The target is apo-citrate lyase phosphoribosyl-dephospho-CoA transferase.

Target sequence: MNTATPVAAGVSLEAWLAAKECRAARQADWLKRYQQPIISLTLVTPGTVKNSLRYRNTMGVALQMCDQLLWENRWPVRDRQILWLPTGPEAMWSVAHNAPEIKAHCVALEQSHPLGRLWDLDVICPQDGHVGRLSLGLHMRRCLVCDEPAHVCSRSRKHPVGQVVGSVEKIINDWFARD

Starting minibinder: GPPTLEEIIAYIELQLMMIAKFGGPGDDDTEAERNRKVLQLFKMVKAMNYDQALQIMQAFQRGASLREVRALARRLQ

Co-folded model of the target and the binder:
Amino acid sequence: MNTATPVAAGVSLEAWLAAKECRAARQADWLKRYQQPIISLTLVTPGTVKNSLRYRNTMGVALQMCDQLLWENRWPVRDRQILWLPTGPEAMWSVAHNAPEIKAHCVALEQSHPLGRLWDLDVICPQDGHVGRLSLGLHMRRCLVCDEPAHVCSRSRKHPVGQVVGSVEKIINDWFARD
Amino acid sequence: GPPTLEEIIAYIELQLMMIAKFGGPGDDDTEAERNRKVLQLFKMVKAMNYDQALQIMQAFQRGASLREVRALARRLQ
């Protein structure tokens, strides 16, 4: 981890969209190569700063919890990758197990861990594509500021970005301030 | 005080990132279609003067859809 830069620069729209395309390409490559579901982990980062020390530390906790989840369930992991990108950290696992079951456990982790609201655990099946929360009868993500579904707040732009960023930073700061 | 042009453009860029990630009001686009429209709009915005960019920012603040803001941007050209 490079600690020489105390303040992370914002990510441009073009760089961020290019990163999304590269991530999709890696996902497709691993689905083809391993013929198993993947878990793709990114962070919920509402502002343009996506690779701060705060976010890197948050990702570290997510990696530990995801590795623990896979180990405890004894699901075989074919491959694992972590990328510490300027556009935000990304991780991916190829997991030899039923994709809906993997997704249900990922959602449970997101809901139970104090940092879990900041983790975007996407499960992709070679046969059926992305496994959604609604397809499993699970609740939608909730807004970090209010009790409405998160995508409704994001699409309607209900909260100023600064307020959303502040909520994210408080969640992270509270976690790391504990003993 | 009033935002600078740089701050207005940064605000718009962030709104477009959110739209690209989550979609927007009434959005039926595929991810690829949305990304293309978002990039096209931002290219137009980067060429705008202060008053033009301000109108785009205000449209987003009022909850305008990507389609509506793109139409506004074309009218401002």
């Amino acid at each position: 981890m490079n600690t020489a830069t105390p303040v992370a620069a914002g990510v441009s729209l073009e760089a961020w969209l290019a990163a999304k395309e590269c991530r999709a390409a890696r996902q497709a490559d691993w689905l083809k190569r391993y013929q198993q579901p993947i878990i793709s982990l990114t962070l919920v980062t509402p502002g343009t700063v996506k690779n701060s020390l705060r976010y890197r530390n948050t990702m570290g906790v997510a990696l530990q919890m995801c590795d623990q989840l896979l180990w405890e369930n004894r699901w075989p992991v074919r491959d694992r990758q972590i990328l510490w990108l300027p556009t935000g950290p990304e991780a991916m696992w190829s997991v030899a197990h039923n994709a809906p079951e993997i997704k249900a456990h990922c959602v449970a982790l997101e809901q139970s861990h104090p940092l879990g609201r900041l983790w975007d655990l996407d499960v992709i099946c070679p046969q059926d594509g992305h496994v959604g929360r609604l397809s499993l009868g699970l609740h939608m993500r909730r807004c970090l500021v209010c009790d409405e579904p998160a995508h409704v707040c994001s699409r309607s732009r209900k909260h100023p970005v600064g307020q959303v960023v502040g909520s994210v930073e408080k969640i992270i700061n509270d976690w790391f301030a504990r003993d | 005080g009033p935002p600078t042009l740089e701050e207005i453009i940064a605000y718009i860029e962030l709104q477009l990132m959110m739209i690209a990630k989550f979609g927007g009001p009434g959005d039926d686009d595929t991810e690829a279609e949305r990304n293309r429209k978002v990039l096209q709009l931002f290219k137009m915005v980067k060429a705008m003067n202060y008053d033009q960019a301000l109108q785009i920012m205000q449209a987003f603040q009022r909850g305008a859809s990507l389609r509506e803001v793109r139409a506004l941007a074309r009218r401002l050209q």

All structures and outcomes here are computational predictions, and none has been tested at the bench.

When Q15N is applied, contact with the target should persist unchanged. Gln15, in the binder's first helix, only grazes the target's Arg157 and Val161. The shorter asparagine still brushes Arg157, so little seems to be lost. The starting sequence remains the working design.

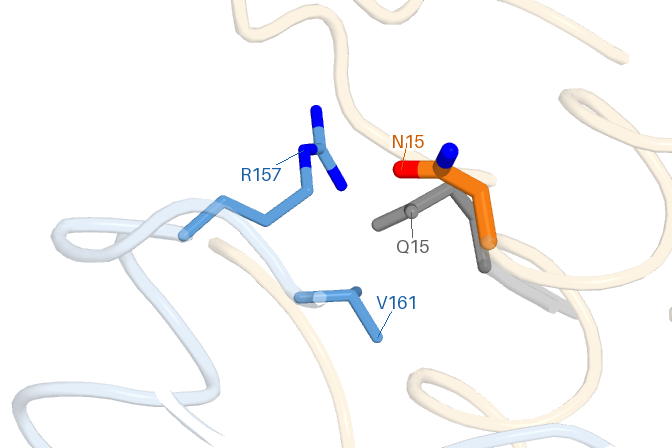
Q15N, with the old side chain in gray, the new one in orange, and target residues Arg157 and Val161 in blue. Each close-up shows one of several predicted models, with close polar atoms joined by dashes; the text counts only contacts that most of the models share.

Scoring G24W/F60W suggests poorer binding. The binder's loop residue Gly24 lies just within reach of target Arg155, while Phe60, in its third helix, makes a backbone hydrogen bond to target Arg157. With both tryptophans, the binder cannot be placed reliably. Crowding is plausible, but either replacement could be responsible.

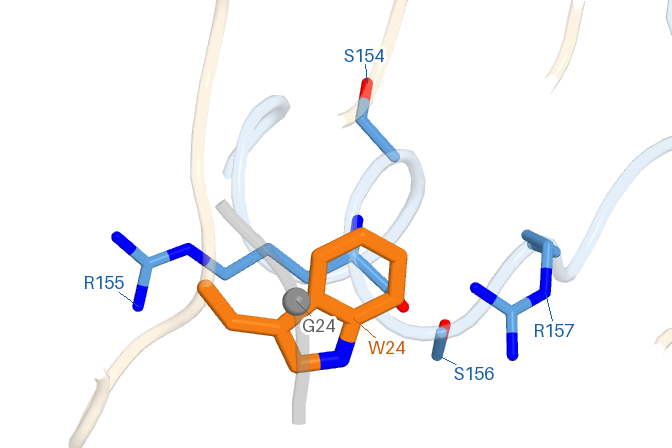
G24W, laid onto the earlier design's pose, near target Ser154, Arg155, Ser156 and Arg157.

The L39N variant is predicted to engage the target less strongly than the working design. Leu39, in the binder's second helix, rests against the target's Leu13, Glu14 and Leu17. Asparagine leaves the binding mode uncertain, probably because a small polar amide is a poor partner for those leucines.

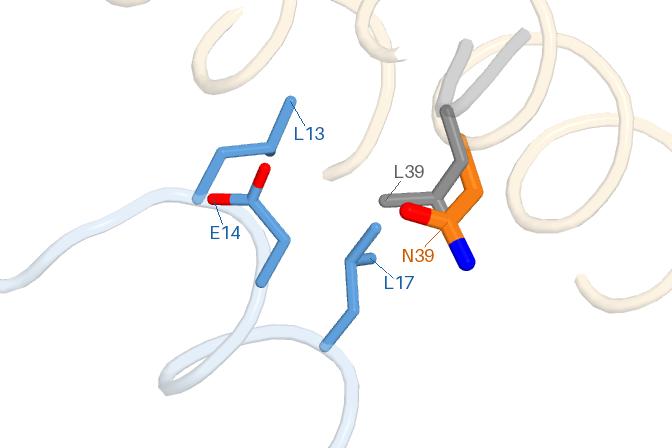
L39N beside target Leu13, Glu14 and Leu17.

With M17F, contact with the target should weaken. Met17, in the binder's first helix, nestles among the target's Ser12, Leu13, Trp16 and Thr48. Phenylalanine is also hydrophobic, but gives no dependable pose. A flexible methionine may follow contours that a rigid ring cannot.

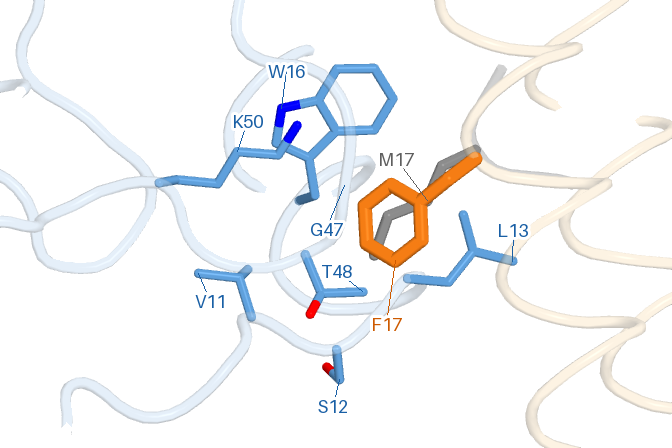
M17F among target residues including Ser12, Leu13, Trp16 and Thr48.

Scoring L39Y suggests essentially unchanged binding, so leucine stays. Tyrosine gives up the target's Leu13 but still meets Glu14 and Leu17. Elsewhere, binder Asn35 gains a hydrogen bond to target Lys20, and binder Phe22 loses its backbone bond to target Arg155. Taken with the asparagine result, this suggests that position 39 needs a sizeable nonpolar surface more than an exact shape.

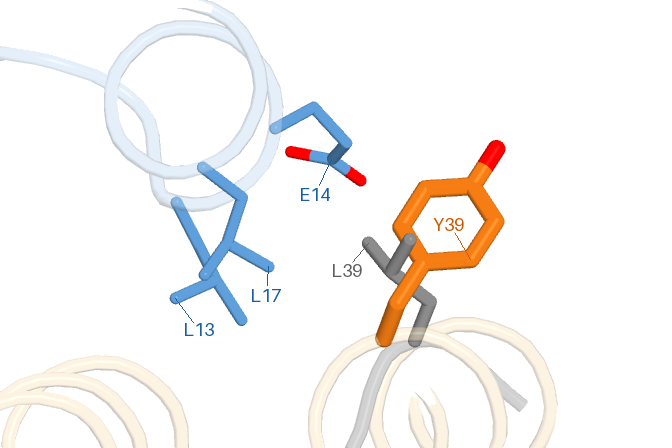
L39Y beside target Leu13, Glu14 and Leu17.

The F42W variant is expected to engage the target about as strongly as the working design, and is not kept. Phe42, in the binder's second helix, leans on target Leu13. The variant's pose is uncertain, so this is weak evidence that the larger ring fits.

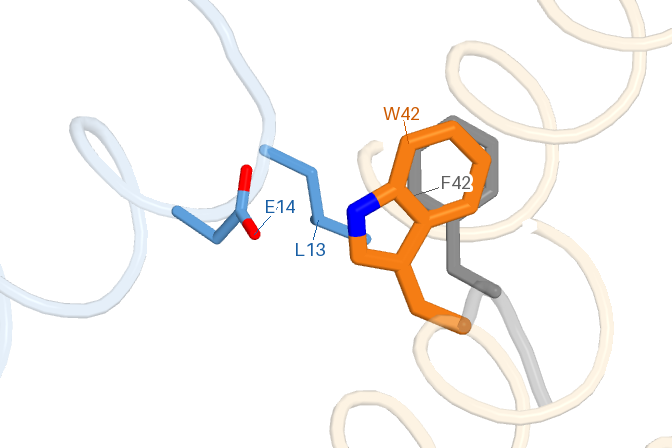
F42W near target Leu13 and Glu14.

When M17W is applied, predicted binding weakens. The binder's methionine fits between target Leu13, Trp16 and their neighbors, whereas tryptophan yields no convincing arrangement. Both aromatic replacements fare worse here, which points to a space too restricted for a bulky ring.

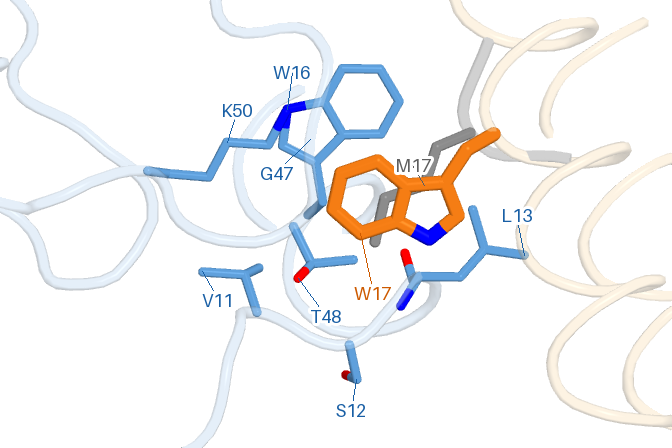
M17W among target residues including Ser12, Leu13, Trp16 and Thr48.

Scoring N35D suggests better binding, and this variant becomes the working design. Asn35, in the binder's second helix, sits against target Leu17. Aspartate keeps that contact and adds a salt bridge to target Lys20, although binder Leu39 slips away from target Leu13. Asparagine and aspartate have nearly the same shape, making the negative charge the likely source of the gain.

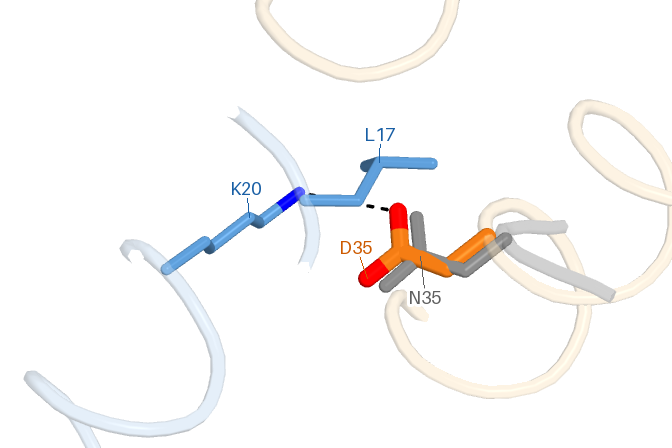
N35D beside target Leu17 and Lys20.

The E13S variant should hold the target about as well as the working design, which stays as it is. Glu13, in the binder's first helix, touches target Leu13 and hydrogen bonds to its backbone, while serine hardly reaches it. Binder Asp35 gains packing against target Lys20, and binder Leu39 loses target Glu14. The hydrogen bond appears dispensable.

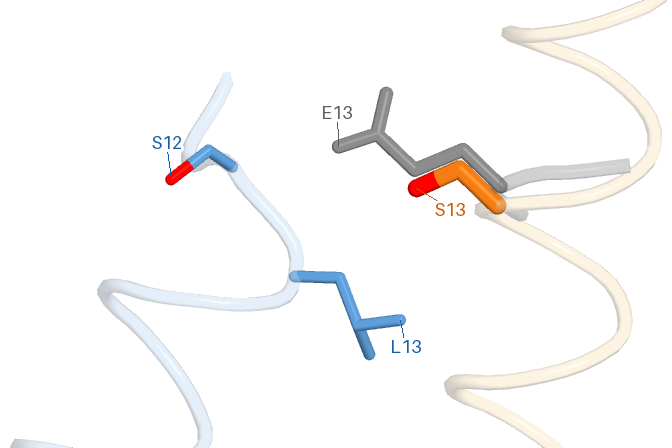
E13S near target Ser12 and Leu13.

When L5R/G26D is applied, contact with the target should strengthen, and both replacements are carried forward. Neither binder position 5, in the first helix, nor 26, in the following loop, touches the target consistently before or after. Binder Phe22 does gain a contact with target Val44, hinting at an indirect effect, but the contacts do not show which replacement matters or why.

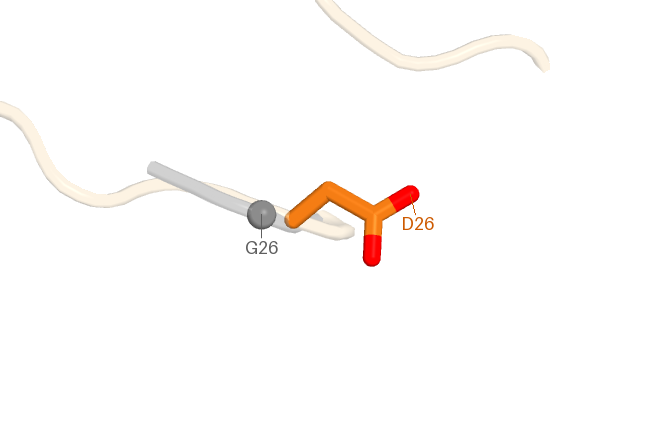
G26D, with no target residue close enough to be drawn.

Scoring D35P/G63E suggests far poorer binding. In the working design, Asp35 lies against target Leu17 and pairs with target Lys20, and the loop residue Gly63 makes a backbone hydrogen bond to target Arg157. The variant has no trustworthy pose. Proline removes the charge and tends to break helices, making it a natural suspect, though its effect cannot be separated from that of G63E.

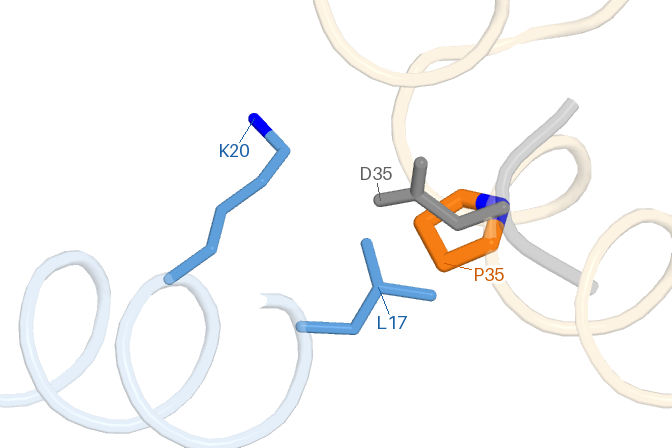
D35P beside target Leu17 and Lys20.

The K21W/S65Y variant is predicted to engage the target less strongly than the working design. Lys21, in the binder's first helix, touches target Trp16, and tryptophan extends that contact to the target's Leu43 and Val44. In a binder loop, Tyr65 reaches target Arg155, where serine had no lasting partner. The added contacts do not explain the decline, and neither replacement can be singled out.

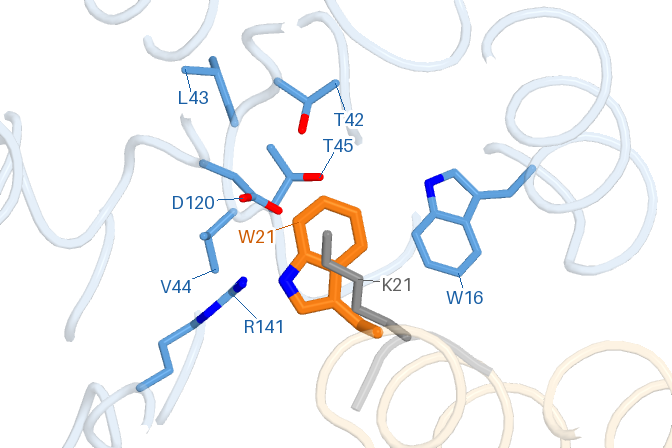
K21W among target residues including Trp16, Leu43 and Val44.

With D35E, contact with the target should weaken sharply. Glutamate retains the packing on target Leu17 and the salt bridge to target Lys20, but its longer side chain brings negative charge close to the target's Glu21. Binder Phe22 also loses its packing on target Val44, as does binder Glu31 on Lys20. Repulsion and a disturbed fit may both contribute, so length seems to matter alongside charge.

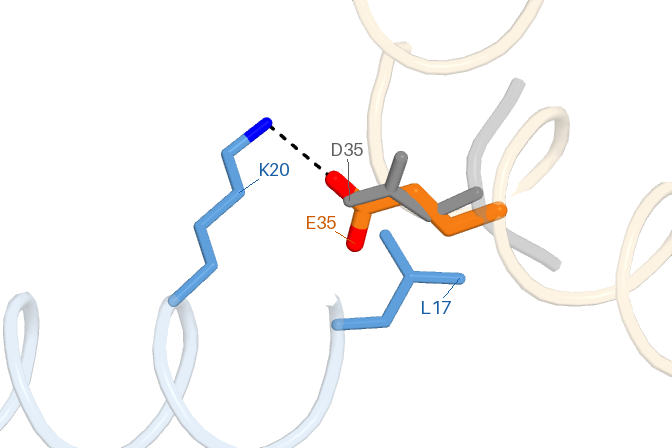
D35E beside target Leu17 and Lys20.

Scoring D27T suggests no real change in binding, and the replacement is left behind. Neither side chain at this binder loop position makes a stable contact with the target. Binder Phe60 gains a backbone hydrogen bond to target Arg157, without evident benefit.

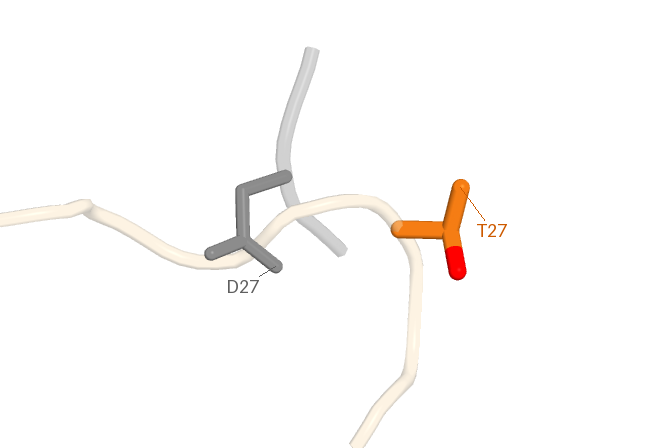
D27T, with the old binder laid onto the new pose and no target residue near enough to draw.

The D35N variant is expected to engage the target far less strongly than the working design. Restoring asparagine preserves contact with target Leu17 but removes the salt bridge to target Lys20. Binder Glu31 stops packing against that lysine, and binder Phe22 trades target Val44 for a backbone hydrogen bond to target Arg155. This reversal supports the case for a short, negatively charged side chain at position 35.

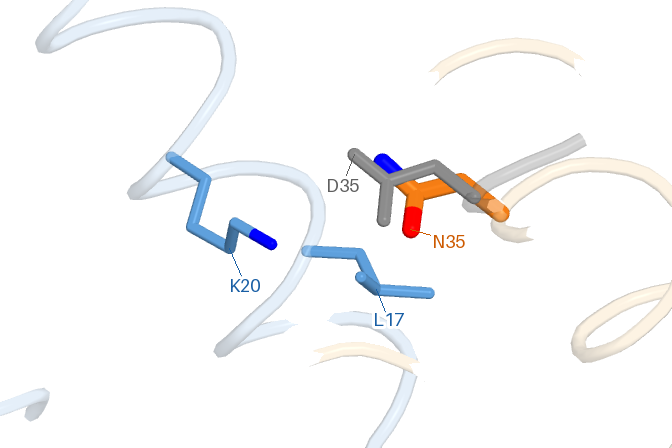
D35N beside target Leu17 and Lys20.

When E31Q is applied, predicted binding falls steeply. Glu31, in the binder's second helix, lies against target Lys20 and forms a salt bridge with it. Glutamine is similar in size but neutral, and only skims the lysine. Lys20 apparently favors having the binder's Glu31 and Asp35 charged together.

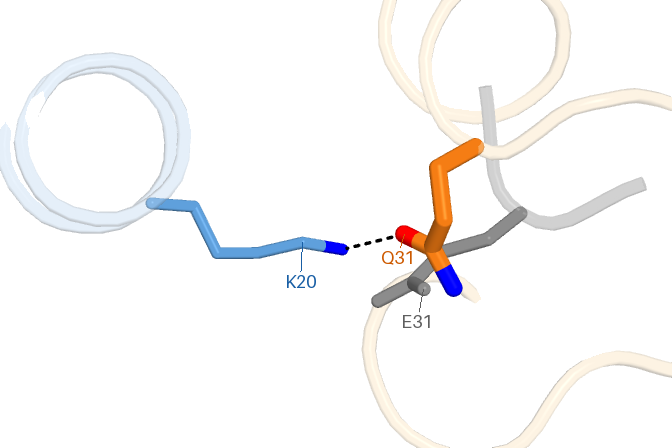
E31Q near target Lys20.

Scoring K21Q suggests far better binding, and the replacement joins the working design. Glutamine keeps the lysine's contact with target Trp16 and adds hydrogen bonds to the target's Thr45 backbone and Lys50. Its amide can both donate and accept hydrogen bonds, whereas the lysine side chain only donates, which probably explains the better match. Removing a positive charge near Lys50 may also help, and binder Phe22 gains contact with target Pro46.

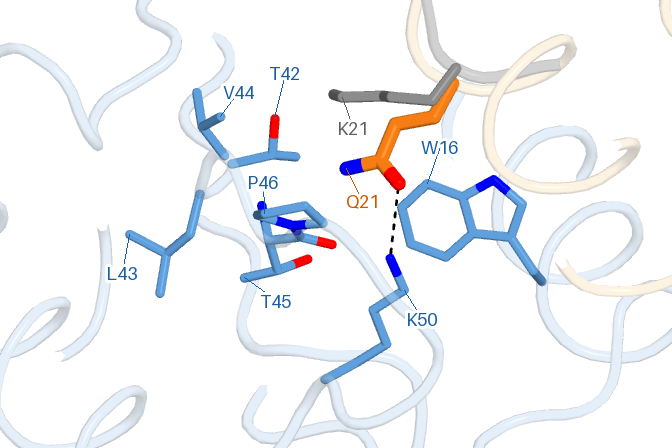
K21Q among target residues including Trp16, Thr45, Pro46 and Lys50.

The G63W variant should engage the target about as strongly as the working design, so glycine stays. The binder's Gly63 now only brushes target Arg157. Tryptophan lies against that arginine and makes a backbone hydrogen bond to it, yet the extra contact brings no clear advantage.

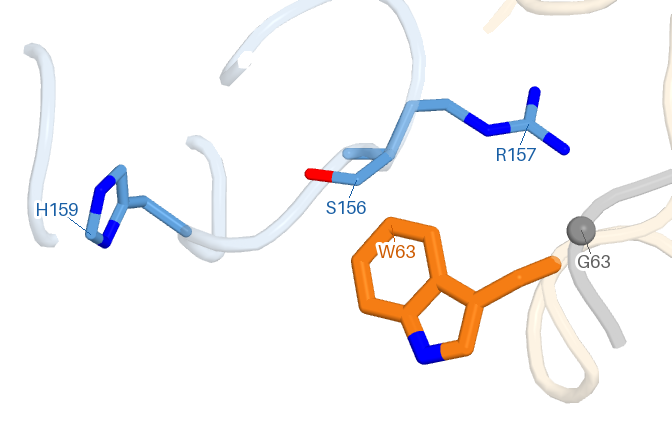
G63W near target Ser156, Arg157 and His159.

The best design overall carries L5R/K21Q/G26D/N35D. It is predicted to bind far better than the starting sequence, and its interface is modelled with confidence.

Final minibinder: GPPTREEIIAYIELQLMMIAQFGGPDDDDTEAERDRKVLQLFKMVKAMNYDQALQIMQAFQRGASLREVRALARRLQ

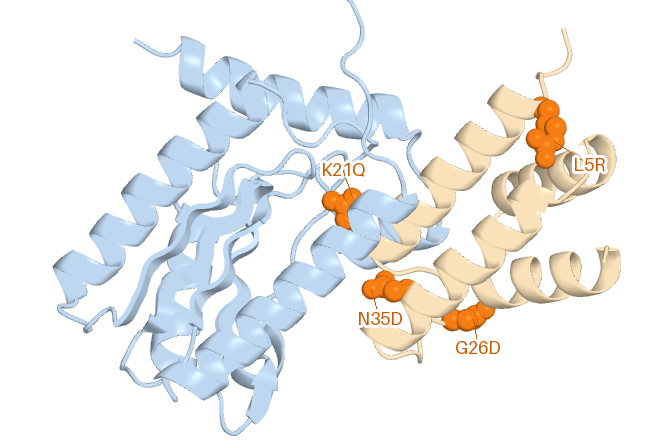
The final complex, with the target in pale blue, the binder in pale orange, and side chains that differ from the start as orange spheres.

The predictions favor a binder that meets the target's Lys20 with glutamate at position 31 and aspartate at 35. A neutral amide at either position is costly, as is the longer glutamate at 35. At binder position 21, they favor glutamine, which rests on the target's Trp16 while hydrogen bonding to its Thr45 and Lys50. The binder's Arg5 and Asp26 help when introduced together, for reasons that remain unclear.

Around these polar contacts, the modelled interface relies on hydrophobic fit. Binder position 17 favors flexible methionine against the target's Leu13, Trp16 and Thr48, and position 39 accepts leucine or tyrosine over target Leu17. The predictions argue against aromatic rings at 17, a small polar residue at 39, and adding bulk simply to touch more of the target.